Client: What is the target, and where does the binder sit?

Consultant: It is a tyrosine-type recombinase/integrase from Aeromonas veronii, possibly just one domain of it. The site is a largely nonpolar patch of helices and adjoining loops, with charged residues nearby. All structures and binding effects here are computed, not measured.

Client: The target sequence is: MPLSDITARQAKYTGKPQKLSDEKGLFLLVNQSGKYWRLKYRYGGKEKMLALGVYPEVSLKEARTKRDDARRLLAEGVDPGLLRKQSKAANRLASENSFEVLAREWHQSQLALWSPGHATRVIESLEMDAFPDLGLVPVAELTAPMMLDALRKVEKRGGY

The starting design, an 87-residue minibinder, is: MSRYLFDIRFEVQIYAARRIAERRGVPFEVEELSPNRVRLSSRGVEVEVDRRKPEAFHLLHGFLALLNGYRFEVSEDGELRIWREEQ

This is the structural model for those sequences.
């Protein structure tokens, strides 16, 4: 039986998570923190789940549209969860707050102070030793373990 | 060679802190005390950092978190704790 908008609106957390099912794998998860749209689907013989947003910011109608878009991708042999992860990584790299973006800005700001050879060595060091692990990370989310792990990889290569 | 990355990351982290502070309208000051030591100041918090010591990573991480509205504390043995105020 399809979920109604009234049922979604009136649903309340009862002390344990509950699922209010719609159709074609869509359900509303009701827990202590809120109401969350989820799509349960299968890909490559494995059951997977895709988050489609938060009720009421994402309405039932919008959730059904998102479900139908994801199911269209499934019909084409594409994993909608993997596609979202790839798009998210690309968006983080484009963010003006990512480590790579800010490191390249910093490098550019230093060019007037450096010889061309030094400038090249600096950016090449960042590209080889830092960006693979840290480049997509927003700088405000950089942790000491992340930085130390990156430096340990350089140390293991004997460059330390 | 790898010493370049160690020194470079410190400079990048300081640059990033300035950009974050600028965007958020929060004061942030860096004072060079010696070739390897700086004093970082913002919103009533002041720390001295030696770029060569392991705790520098924790102090910079804490300061970046502070600029973004988090709280931080460094314990007597140098361990960093960061937490968010309840919303």

How do they meet?

Consultant: The binder's first helix runs across target residues F99, W106 and L151, while its second lies against the stretch from L142 to L151.

Client: The first round is L64->F. The binder's L64, in the second helix, only grazes the target's V139. What happens?

Consultant: The design is predicted to bind better and becomes the running best. F64 rests against the target's V139 and A140, so the larger ring probably reaches surface that leucine leaves uncovered.

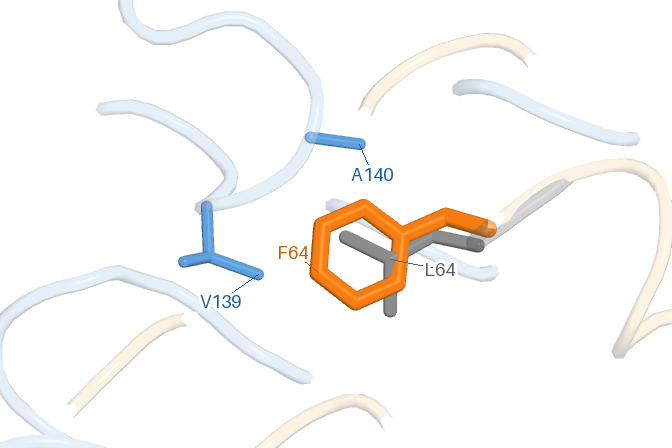
L64->F near target V139 and A140, with the old binder overlaid on the new pose, the old side chain gray, the new one orange and target residues blue. The close-ups each come from a single predicted structure, whose polar contacts are dashed; the description keeps to bonds found in a majority of the models.

Client: Next is I20->F in the first helix, where isoleucine hardly reaches the target's N97.

Consultant: Predicted binding improves, and F20 is kept. It contacts the target's N97, L102 and V139, and the binder's Q13 gains a hydrogen bond to the backbone of target V139. A longer nonpolar side chain may suit this spot.

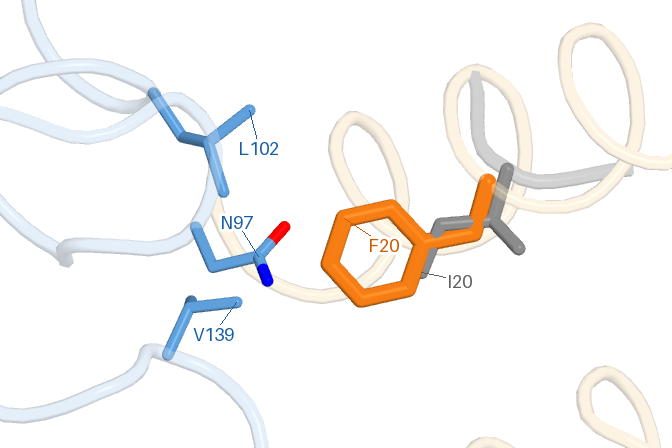
I20->F with target N97, L102 and V139.

Client: What about S2->F/E11->L/H61->W? On the target, S2 touches L151, E11 touches W106, and H61 touches A140 and E141.

Consultant: This variant is predicted to bind far worse and is dropped. No reliable binding arrangement emerges, so there are no new contacts to interpret, and no single mutation can be blamed.

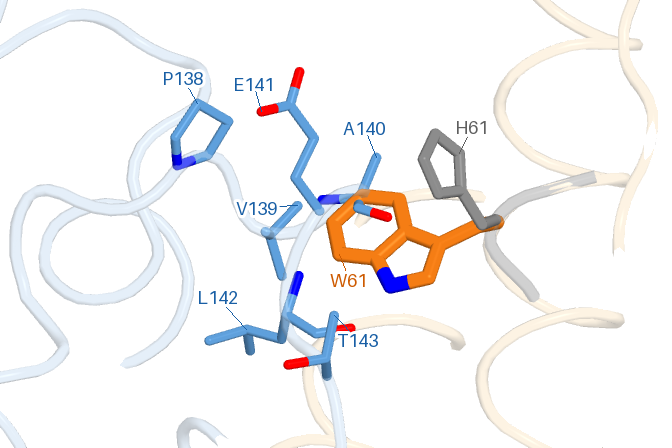
H61->W near target A140, E141 and T143, with the variant overlaid on the earlier design's pose.

Client: And Q13->M, replacing the glutamine that hydrogen-bonds to the target's V139 backbone?

Consultant: It is predicted to bind far worse, so Q13 stays. Methionine contacts the target's F99, V139, L142 and M147, but cannot make that hydrogen bond, and the binder's L5 and F6 lose touch with target M147. The added nonpolar contact may come at the cost of how the helix sits.

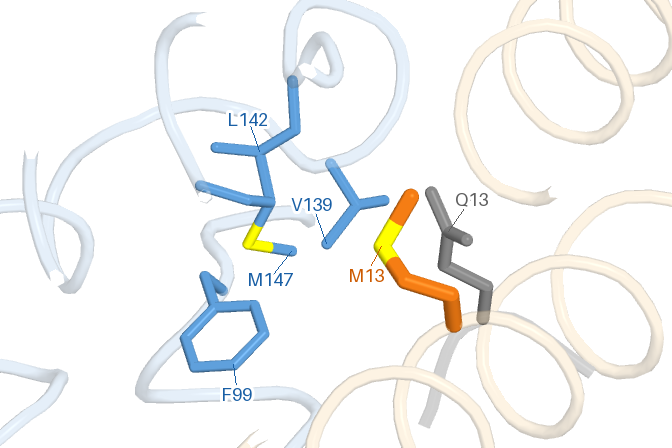
Q13->M with target F99, V139, L142 and M147.

Client: Then comes F57->L. This second-helix ring lies against the target's L142, T143, A144 and M147.

Consultant: The prediction is for far worse binding, and F57 remains. Leucine reaches only target A144, and Q13 loses its hydrogen bond too. The ring's breadth seems needed to cover this stretch.

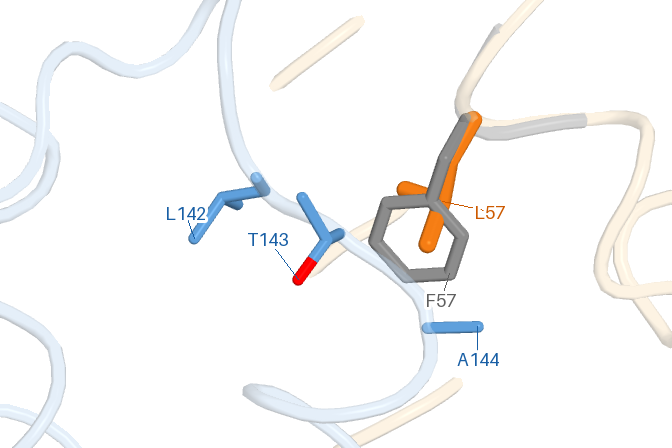
F57->L near target L142, T143 and A144, with the old binder overlaid on the new pose.

Client: How does S2->N/R9->L/L60->F fare? S2 touches the target's L151, R9 touches its M147, and L60 has no lasting contact with it.

Consultant: The combination is predicted to bind better and is the new running best. The binder shifts position. N2 touches target V154 and makes a backbone hydrogen bond with target E155, L9 nestles against the target's F99, M147 and L151, and F60 still has no lasting contact. Leucine plausibly suits those greasy neighbors better than charged arginine, but the three mutations share the credit.

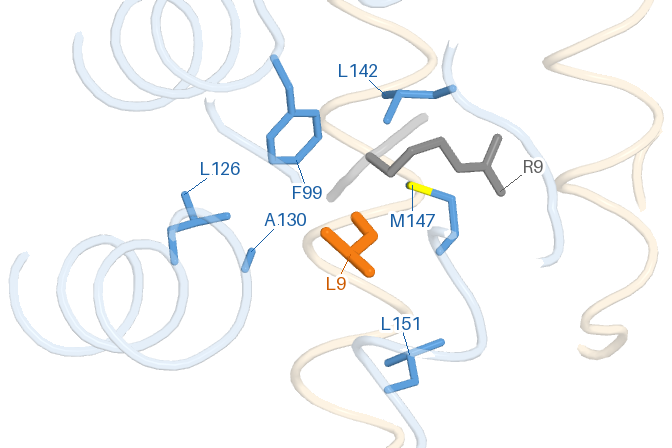
R9->L with target F99, M147 and L151.

Client: What of Y15->L? The tyrosine lies against the target's L102, E105 and W106 and hydrogen-bonds to E105.

Consultant: With leucine the design is predicted to bind worse, so Y15 stays. L15 still touches target E105 and W106, but the L102 contact and the hydrogen bond go, as does the salt bridge from binder R23 to E105. Tyrosine probably fits because it offers a ring to the nonpolar neighbors and a hydroxyl to the glutamate.

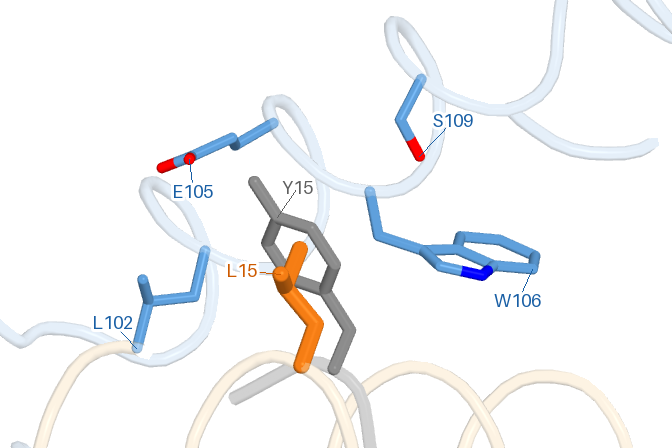
Y15->L with target L102, E105 and W106.

Client: Next is V12->T, where valine sits against the target's F99, A103 and W106.

Consultant: Predicted binding is about the same, and the running best keeps valine. Threonine touches target A103 and W106 but not F99. Its similar branched shape may be why the hydroxyl is tolerated.

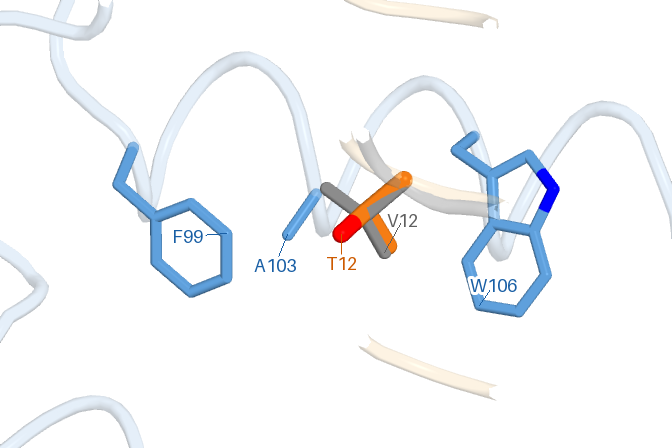
V12->T with target F99, A103 and W106.

Client: And L5->F? The leucine touches the target's L151.

Consultant: It is predicted to bind about as well, and L5 stays. The ring spreads over the target's D129, A130, A150, L151 and V154, while binder F57 loses touch with target L148. Wider contact brings no evident gain here.

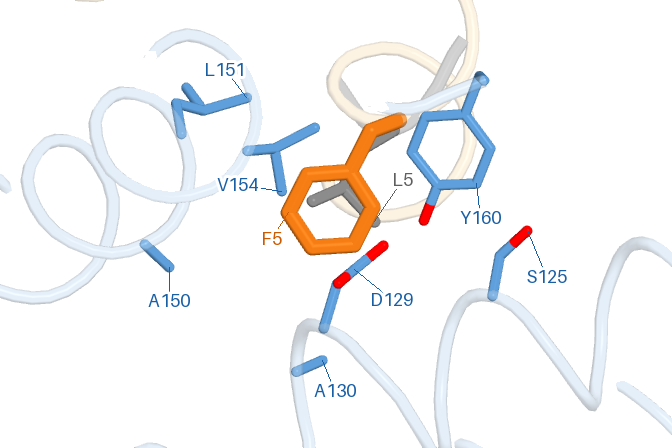
L5->F with target D129, A130, A150, L151 and V154.

Client: What about F20->M? In the present pose, F20 rests on the target's A140.

Consultant: There is little predicted change, so F20 is retained. Methionine only brushes the target's V139 and A140. The position apparently does not need a ring, though contacts don't explain why methionine keeps pace with the residue that beat isoleucine.

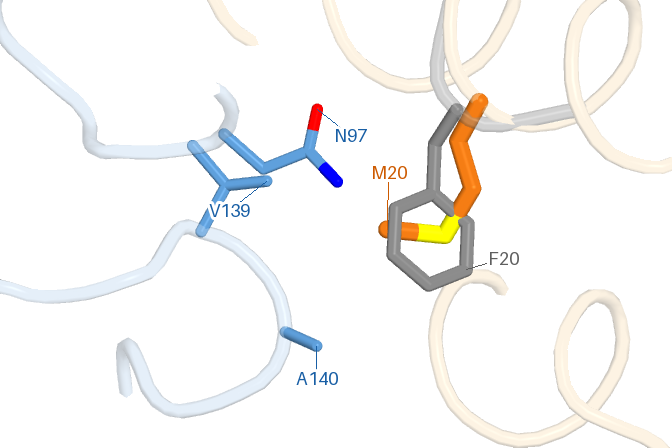
F20->M with target N97, V139 and A140.

Client: Then L9->Y/Y15->F/F57->P. On the target, L9 touches F99, M147 and L151; Y15 touches L102, E105 and W106, with its hydrogen bond to E105; and F57 touches A144, M147 and L148.

Consultant: Together they are predicted to bind far worse, and none is kept. Y9 adds contact with the target's A130 and L134, F15 loses target L102 and the hydrogen bond, and P57 reaches only target A144. Proline can disrupt a helix, and shrinking F57 already proved costly, so it is a likely contributor, though this round cannot isolate it.

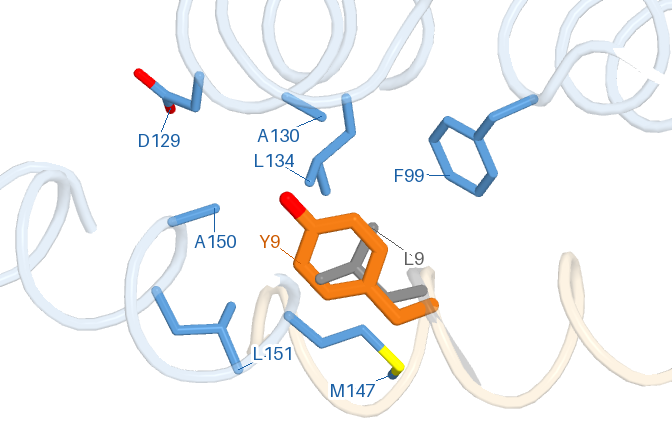
L9->Y with target F99, A130, L134, M147 and L151.

Client: How about H61->F, where histidine now touches the target's T143?

Consultant: Binding is predicted to be essentially unchanged, and H61 stays. Phenylalanine touches the target's E141 as well as T143. Either flat ring seems adequate beside this loop.

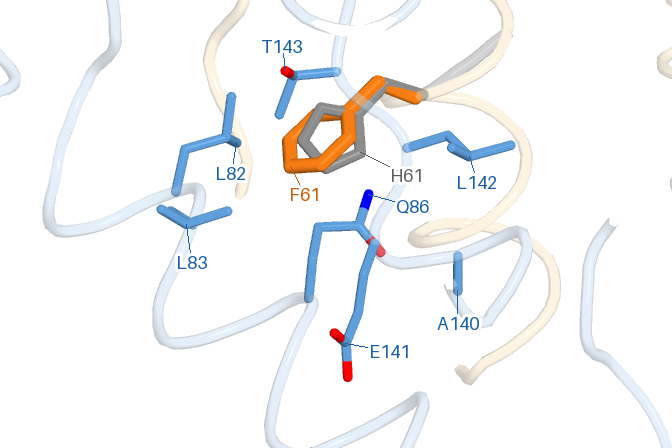
H61->F near target E141 and T143, with the old binder overlaid on the new pose.

Client: Next is L5->A/F6->Y/Y15->L. L5 and F6 both touch the target's L151, and Y15 lies against its L102, E105 and W106, hydrogen-bonding to E105.

Consultant: This set is predicted to bind far worse and is discarded. The binder finds no dependable placement. Y15->L already hurts alone, and altering both residues against target L151 may compound that, but their shares are unknown.

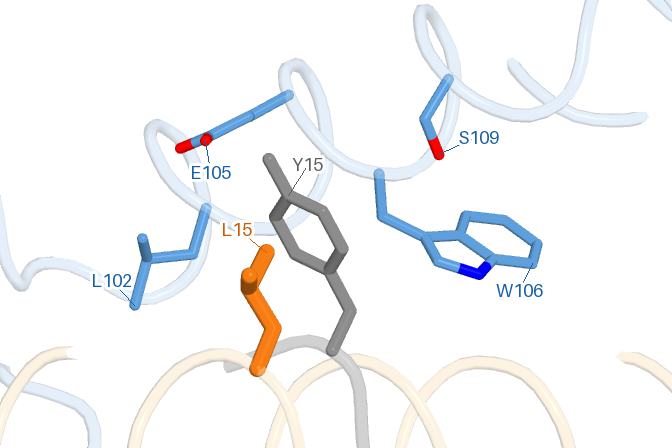
Y15->L, as part of the triple mutation, with target L102, E105 and W106.

Client: And H58->K? That second-helix histidine rests on the target's A144.

Consultant: The lysine version is predicted to bind better and takes over as the running best. K58 only skims target A144, and binder F57 loses contact with target L148, so the contacts do not explain the gain.

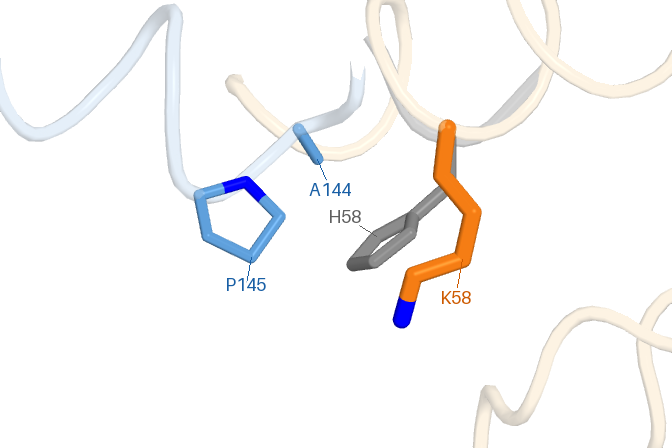
H58->K with target A144 and P145.

Client: What does E11->V do? The glutamate lies against the target's W106.

Consultant: It makes no real difference to predicted binding, and E11 stays. Valine also touches target W106, which suggests that this contact does not depend on the charge.

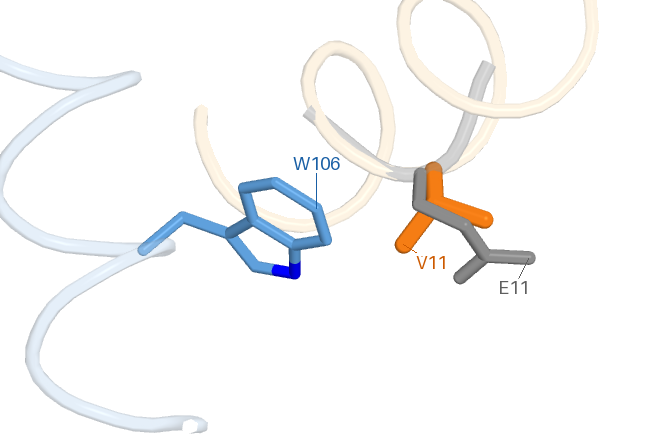
E11->V with target W106.

Client: Which design is best overall?

Consultant: The one carrying S2->N/R9->L/I20->F/H58->K/L60->F/L64->F. It is predicted to bind far better than the start, with a confidently modelled interface. Its sequence is: MNRYLFDILFEVQIYAARRFAERRGVPFEVEELSPNRVRLSSRGVEVEVDRRKPEAFKLFHGFFALLNGYRFEVSEDGELRIWREEQ

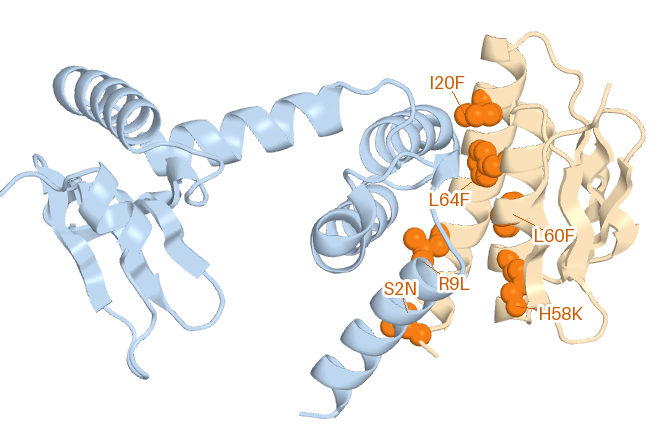
The final complex, with the target pale blue, the binder pale orange and side chains that differ from the start as orange spheres.

Client: So what does this target want from a binder?

Consultant: The predictions favor a mostly nonpolar first-helix face, with binder L5, F6, I8, L9 and V12 covering the target's F99, W106, M147 and L151. Y15 supplies a ring and a hydrogen bond to target E105, which also forms salt bridges with binder R19 and R23. Position 20 does well with phenylalanine or methionine. Glutamine is preferred to methionine at 13, although in the final pose it touches target M147 without its earlier hydrogen bond.

On the second helix, the predictions favor aromatic rings at 57, against the target's A144 and M147, and at 64, against its V139 and A140. Lysine is favored at 58 for unclear reasons, while N2, L9 and F60 are supported only as a group. Binder positions 5, 11, 12 and 61 each tolerate a substitution without gain. The changes to avoid are shrinking F57, trading Y15 for leucine and putting methionine at 13, where more contact still means worse predicted binding.